The target, an ATP-binding protein from Sphingomonas or possibly one domain of it, has the sequence: MNKRESNSGPVNCRLKGRNAVLQAVGAARAFGEAQSLTHDNCARLCIVIEELVANLYEHGGLTDEDRVELSMARAPEGTRVTIVDPGHPFDPRSAIPRGERPEGGGGAGLDIVRSWARICDYSATPEGNRLELLLPDRCP

The starting design, a 78-residue minibinder, has the sequence: MTYEEIKRRLERFAERISSPGNRRLRARIRRYLRSSDSPVYLFAVLFLFYAAFRRFGRRAVEELEELAEELERIIARE

Predicted starting complex, target first:
């Protein structure tokens, strides 16, 4: 008898507080497991989400009272990720030379994001930012 | 070279990021290095080191390039 769950699908999470990054990573891991992603693709998802959400708190001006919305869904090519945050505008496709920033690693993880994922859309409004990206599945 | 040897070399590299401003980055790198889920975490660490070290010295960049090539060779054999 097959014990497959038929209701696994898109995931939406609201993240808040000093544990928001780890909450985001936990949600990404659970999503990858529920969608039967390979270990490597699940790891890529977790890392991309960690770097994106960490960037919001390190450089986006978020506080423990702000909320971040994280959505993940499967697409034919891989995993679609949407992040909505109330922070400062920052398009992750823009490059900020590392040598022009104080030592502190600001933006370092965005090199990973730009290398592993396709940023599909970014918009900023007075109410916040919306980022959509596609993380392609990769074979071994 | 094995995955464990690469991890040890990268942990020594992480200790060279000593400034207080790198505390969060160093902690994230160490967490990635402790993960047993996938060698992909080692590539993430290499990316983070390239971003952090390309301004710090040619020798450091060469070491990272050598480790990246070794990791690619290990994965290609599997």
């Amino acid at each position: 008898m097959n014990k497959r769950e038929s209701n696994s699908g898109p995931v939406n999470c609201r993240l808040k507080g000093r544990n928001a990054v780890l909450q985001a990573v936990g949600a990404a891991r659970a999503f990858g497991e529920a969608q039967s992603l390979t270990h490597d693709n699940c790891a890529r998802l977790c890392i991309v989400i960690e770097e994106l959400v960490a960037n919001l708190y390190e450089h986006g001006g978020l506080t423990d009272e702000d909320r971040v919305e994280l959505s993940m869904a499967r697409a034919p090519e891989g995993t679609r990720v949407t992040i909505v945050d109330p922070g400062h505008p920052f398009d992750p496709r823009s490059a900020i030379p590392r040598g022009e920033r104080p030592e502190g690693g600001g933006g370092a993880g965005l090199d990973i994001v730009r290398s592993w994922a396709r940023i599909c859309d970014y918009s900023a409004t007075p109410e916040g930012n919306r980022l959509e990206l596609l993380l392609p599945d990769r074979c071994p | 070279m094995t995955y464990e040897e690469i991890k040890r070399r990268l942990e020594r590299f992480a200790e060279r990021i000593s400034s207080p401003g790198n505390r969060r980055l160093r902690a994230r790198i160490r967490r990635y290095l402790r993960s047993s889920d996938s060698p992909v975490y080692l590539f993430a660490v290499l990316f983070l080191f390239y971003a952090a070290f390309r301004r710090f010295g040619r020798r450091a960049v060469e070491e990272l390039e050598e480790l990246a090539e070794e990791l690619e060779r290990i994965i290609a054999r599997e």

The site is largely helical. On the target, Glu50, Glu51 and Glu58 form an acidic patch, while Ala43, Ile47, Ala108, Ile112 and Trp116 form a nonpolar surface, with Asp40, Asp111 and a glycine-rich loop around Arg101 at the margins. The binder's second helix faces the glutamates and its third helix faces the nonpolar surface. All structures and binding effects described here are inferred by computation, not observed. Each design is made from, and compared with, the best one so far, called the reference.

The first design carries Arg54Ile, at a third-helix position with no stable target contact. The mutation is predicted to be neutral and is not kept. Isoleucine finds no partner either, so the position appears to contribute little at this stage.

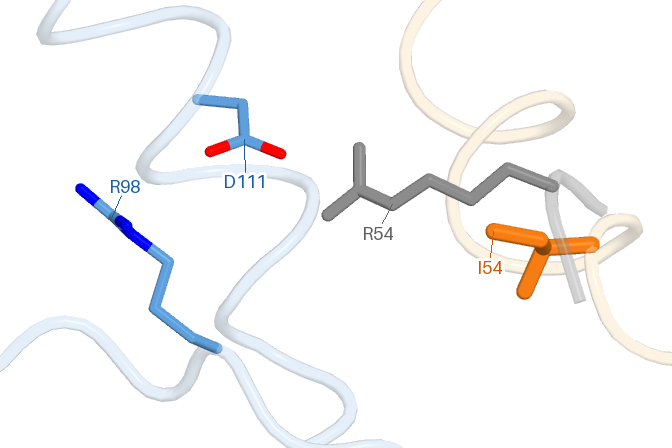
Arg54Ile near target Arg98 and Asp111, with the old side chain in gray, the new one in orange and target residues in blue. Dashes in these pictures mark polar contacts in a single prediction; the discussion ignores those that don't recur across predictions.

Ala51Gly removes a methyl group that only grazes target Ala108 and Asp111. Predicted binding is about the same, and alanine stays. The glycine backbone hydrogen-bonds to target Arg101 and binder Arg54 settles against target Gly99, without net benefit.

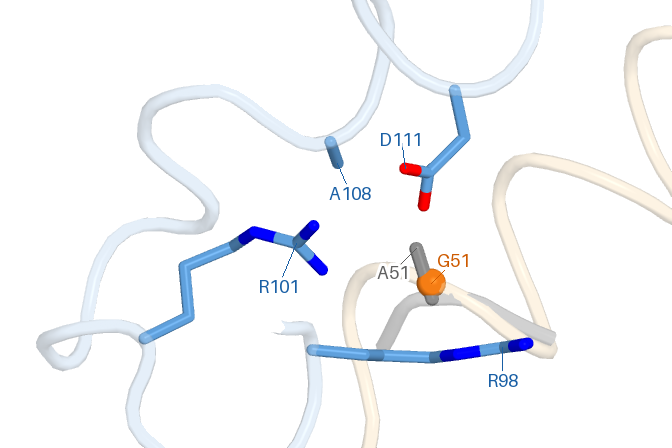
Ala51Gly with target Arg98, Arg101, Ala108 and Asp111.

Pro39Ala+Ala44Phe alters a proline in slight contact with target Asp40 and an alanine resting against target Ile47. This design is a far poorer predicted binder and is discarded. It cannot be placed reliably on the target. A phenyl ring may not fit where a methyl group sat, but the two mutations are not tested separately.

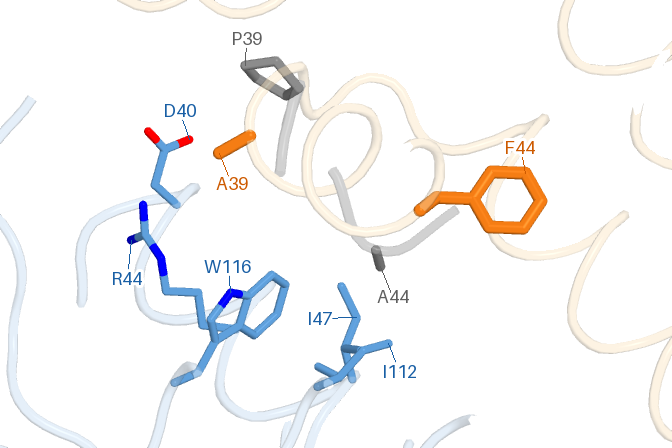
Pro39Ala+Ala44Phe, laid onto the earlier design's pose, with target Asp40, Arg44, Ile47, Ile112 and Trp116.

Leu48Lys replaces a third-helix leucine that lies against target Ala108 and Ile112. Predicted binding is weaker, so leucine remains. Lysine forms a salt bridge with target Glu51 but gives up the nonpolar contacts, and binder Arg28 loses its packing against that glutamate. The ion pair seems poor compensation for uncovering a hydrophobic patch.

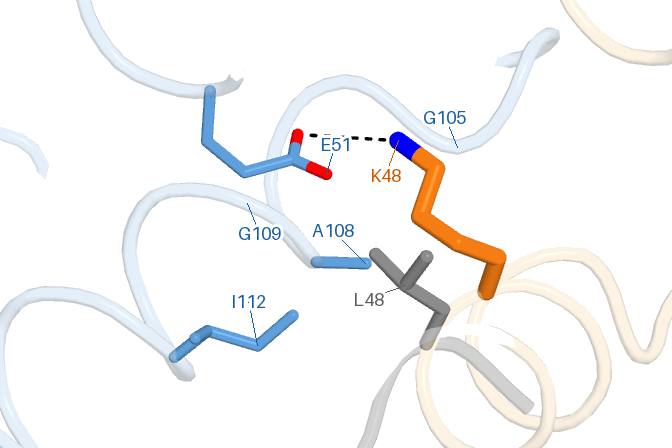
Leu48Lys with target Glu51, Ala108, Gly109 and Ile112.

In the second helix, Arg28Ala truncates a side chain that lies along target Glu50 and Glu51 and forms salt bridges with Glu51 and Glu58. The mutation is predicted to be strongly deleterious and is rejected. The binding mode becomes uncertain, suggesting that this long, positive side chain anchors the helix in the acidic patch.

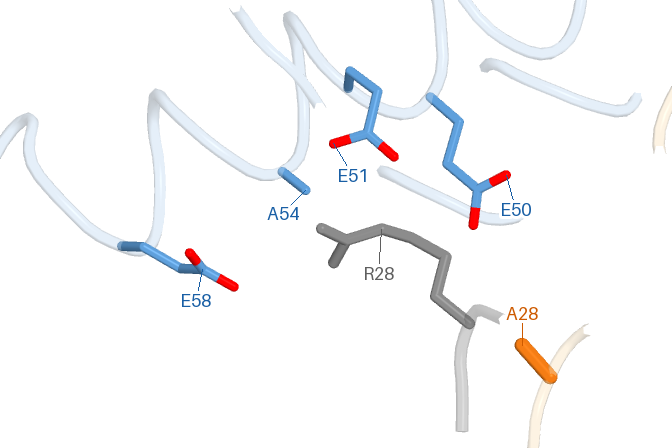
Arg28Ala with target Glu50, Glu51, Ala54 and Glu58.

One turn earlier, Arg24Phe changes an arginine that leans on target Glu58. It is predicted to be harmless, and the reference is unchanged. Phenylalanine makes no lasting contact, while binder Arg55 gains a salt bridge with target Glu103. The contact at position 24 thus looks dispensable.

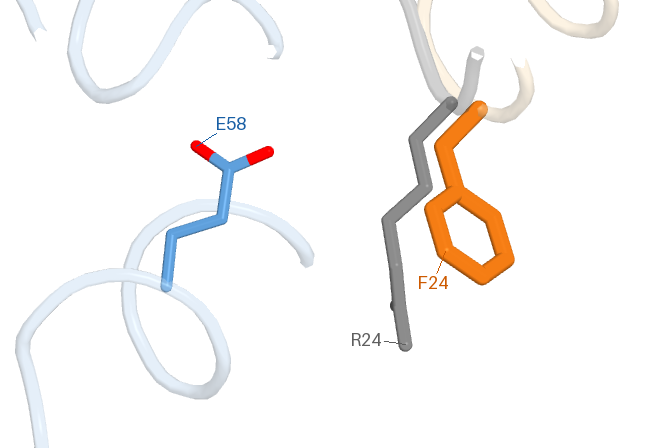
Arg24Phe beside target Glu58.

Tyr32Val removes a ring that contacts target Ile47 and Glu50, together with hydrogen bonds to Glu50 and Glu51. Predicted binding is much weaker, and tyrosine is retained. No dependable arrangement of the complex emerges. Tyrosine probably suits this border between nonpolar and acidic surfaces because it offers both a ring and a hydroxyl, whereas valine is short and cannot make side-chain hydrogen bonds.

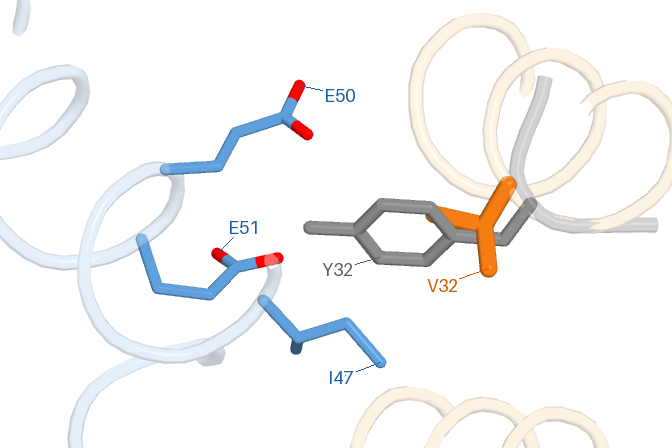
Tyr32Val, laid onto the earlier design's pose, with target Ile47, Glu50 and Glu51.

Ala14Gln falls in the first helix, where alanine has no persistent contact with the target. The design is a better predicted binder and becomes the reference. Glutamine also stays clear of the interface, so the contacts do not explain the gain.

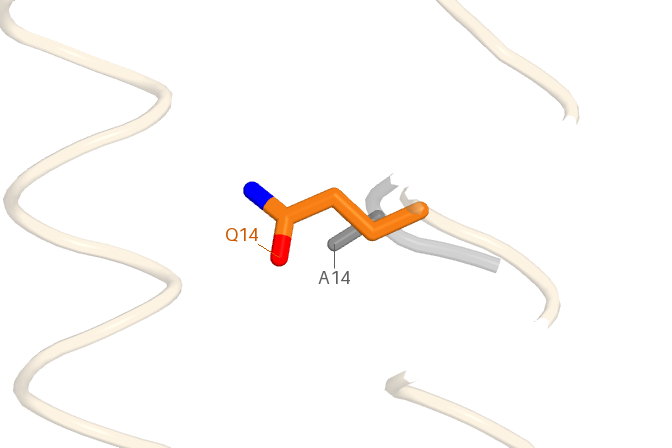
Ala14Gln, with no target residue close enough to be drawn.

Leu48Phe puts an aromatic ring in place of the leucine against target Ala108 and Ile112. The effect is predicted to be neutral, and leucine is kept. Phenylalanine preserves both contacts, and binder Phe43 reaches target Trp116. Among other shifts, binder Arg28 trades its salt bridge with target Glu58 for one with Glu50, and binder Tyr32 loses its hydrogen bond to Glu51. Nonpolar character appears to matter more at position 48 than exact shape.

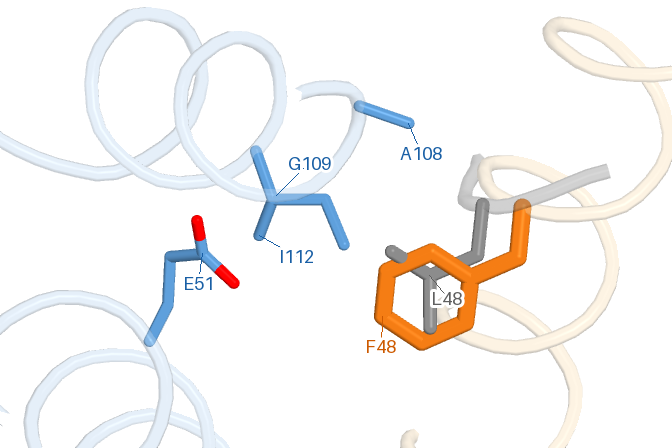
Leu48Phe with target Glu51, Ala108, Gly109 and Ile112.

Ala51Glu changes an alanine that now rests on target Ala108. The mutation is predicted to be very harmful and is dropped. Glutamate still meets Ala108 but brings its negative charge close to target Asp111, and binder Asn22 loses contact with target Gly104. Since glycine is tolerated here, repulsion is a likely cause, perhaps compounded by bulk.

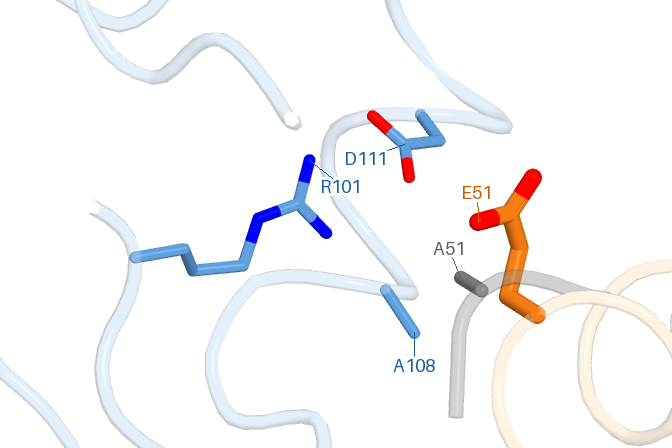
Ala51Glu with target Arg101, Ala108 and Asp111.

Arg31Lys+Gly57Asn alters a second-helix arginine that touches target Leu22 and forms a salt bridge with Glu50, along with a loop glycine outside the interface. Predicted binding is stronger, and both mutations enter the reference. Lysine keeps the salt bridge and lies against Glu50 instead of Leu22, while binder Arg54 gains a salt bridge with target Asp111. Asn57 makes no steady contact. This comparison alone cannot divide the credit.

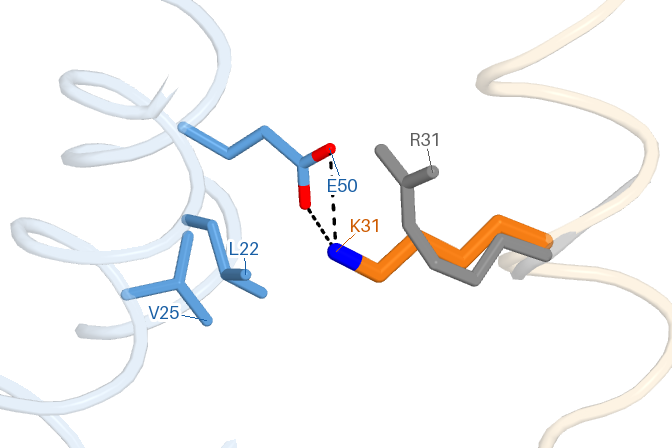
Arg31Lys with target Leu22, Val25 and Glu50.

Gly21Ala adds a methyl group to a loop residue that brushes target Gly105. Predicted binding hardly changes, so glycine stays. Alanine contacts target Glu103, but binder Phe47 loses contact with target Trp116, and the two effects may cancel.

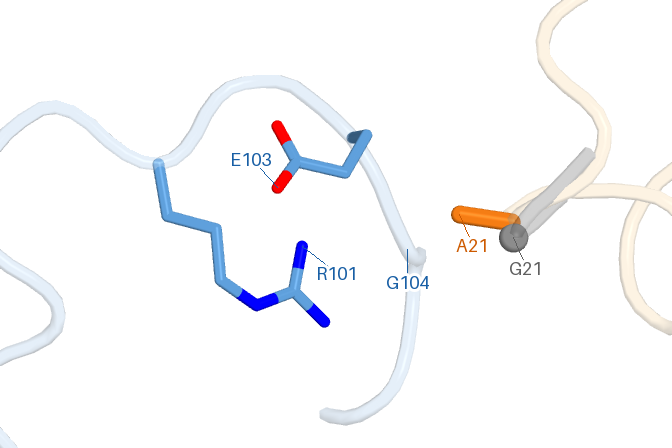
Gly21Ala with target Arg101, Glu103 and Gly104.

Phe47Met replaces a third-helix ring lying against target Ile112, Ser115 and Trp116. The mutation is predicted to be beneficial and is carried forward. Methionine retains the contacts with Ile112 and Trp116 but not Ser115. Its flexible chain may fit these nonpolar residues better than a rigid ring does.

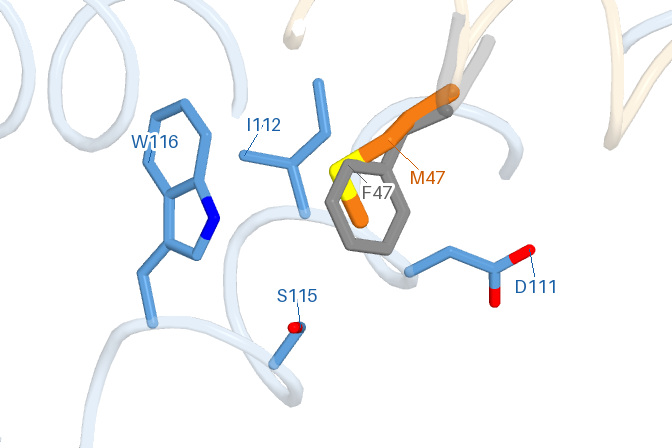
Phe47Met with target Asp111, Ile112, Ser115 and Trp116.

Glu78Gln removes a side-chain charge at the binder's C-terminus, which does not engage the target. It is predicted to be neutral and is not adopted. Glutamine makes no contact either, consistent with a position remote from the site.

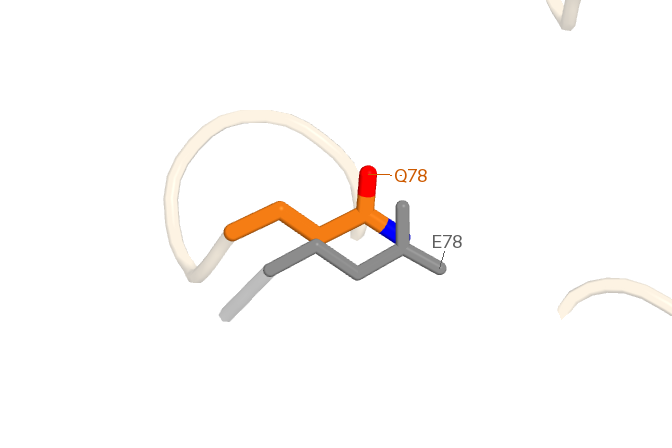
Glu78Gln, with no target residue close enough to be drawn.

Phe43Leu+Phe56Arg changes a third-helix ring without a stable contact and a loop ring resting against target Arg101. The design is a comparable predicted binder, and the reference stands. Leu43 reaches target Trp116, whereas Arg56 has no partner. Binder Arg28 and Tyr32 also lose packing against target Ala54 and Glu51, respectively. Gains and losses may offset one another.

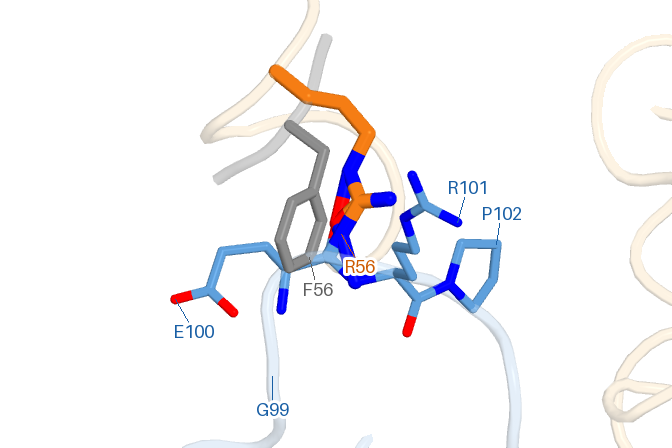
Phe56Arg with target Gly99, Glu100, Arg101 and Pro102.

Lys31Arg reverts the lysine that lies against target Glu50 and pairs with its charge, leaving Asn57 in place. Predicted binding is far weaker, and lysine is retained. Arginine keeps the salt bridge but again leans on target Leu22. This isolates position 31 and suggests that lysine contributed to the earlier joint gain. As the charge is the same, its closer fit against Glu50 may be what matters.

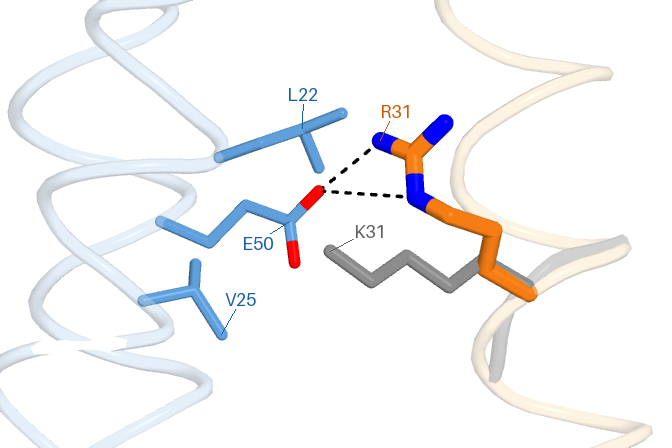
Lys31Arg with target Leu22, Val25 and Glu50.

Leu48Lys is next applied to the current reference, in which leucine still contacts target Ala108 and Ile112. Here it is predicted to be strongly deleterious and is again rejected. The model no longer settles on a reliable pose, in keeping with a charge being ill suited to this nonpolar patch.

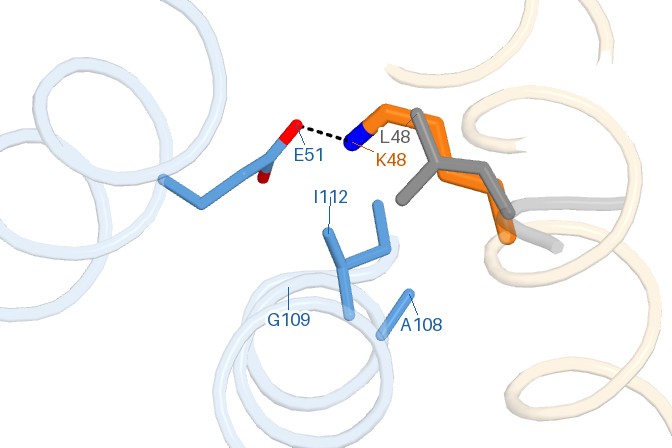
Leu48Lys with target Glu51, Ala108, Gly109 and Ile112.

Arg12Glu+Arg73Glu reverses charges in the first and fourth helices, at positions with no sustained target contact. The pair is predicted to be harmless and is not kept. Neither glutamate engages the target, suggesting that charge matters mainly where it directly faces the site.

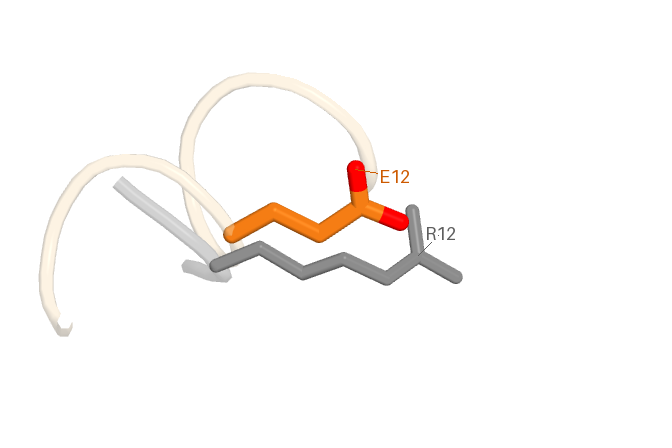
Arg12Glu, with no target residue close enough to be drawn.

Leu48Lys+Ala52Ile replaces the leucine against target Ala108 and Ile112, together with a third-helix alanine that has no regular contact. The result is a much poorer predicted binder and is set aside. Its placement on the target is unresolved. Lys48 alone has a similar effect, so isoleucine offers no evident rescue, and its own influence is unknown.

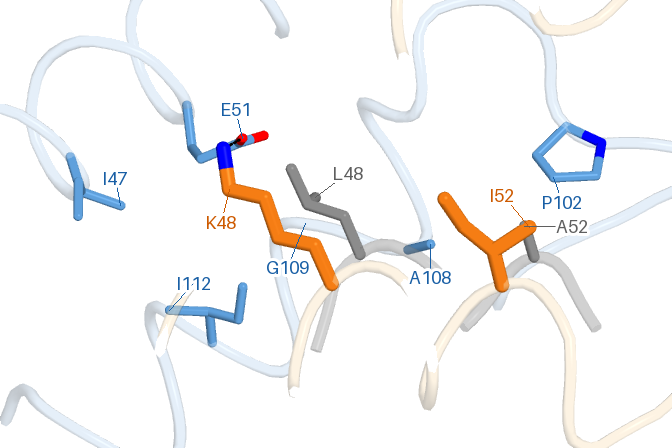
Leu48Lys+Ala52Ile with target Ile47, Glu51, Pro102, Ala108, Gly109 and Ile112.

The best design overall is Ala14Gln+Arg31Lys+Phe47Met+Gly57Asn, a far better predicted binder than the starting design, with a confidently modelled interface. Its sequence is: MTYEEIKRRLERFQERISSPGNRRLRARIRKYLRSSDSPVYLFAVLMLFYAAFRRFNRRAVEELEELAEELERIIARE

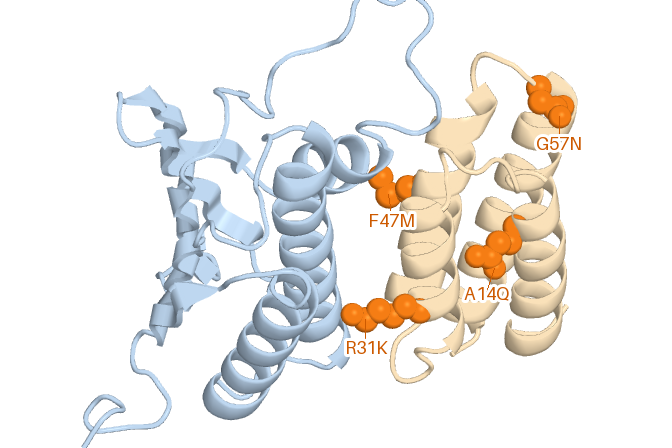
The final complex, with the target in pale blue, the binder in pale orange and side chains that differ from the start as orange spheres.

At the target's acidic patch, the predictions favor a binder with arginine at position 28 reaching Glu51 and Glu58, lysine rather than arginine at 31 against Glu50, and tyrosine at 32 spanning Ile47 and the adjacent glutamates. Across the nonpolar surface they favor methionine over phenylalanine at binder position 47, against target Ile112 and Trp116, and leucine or phenylalanine at 48, against Ala108 and Ile112. Binder Val40, Tyr41 and Ala44 cover the region around target Ala43 and Ile47, although none is varied alone. Alanine or glycine suits binder position 51, and Gln14 is favored for reasons the interface does not reveal.

The predictions disfavor short side chains at binder positions 28 and 32, lysine at 48 even when it forms a salt bridge, and glutamate at 51 beside target Asp111. Bulk at position 44 is also suspect, on less direct evidence.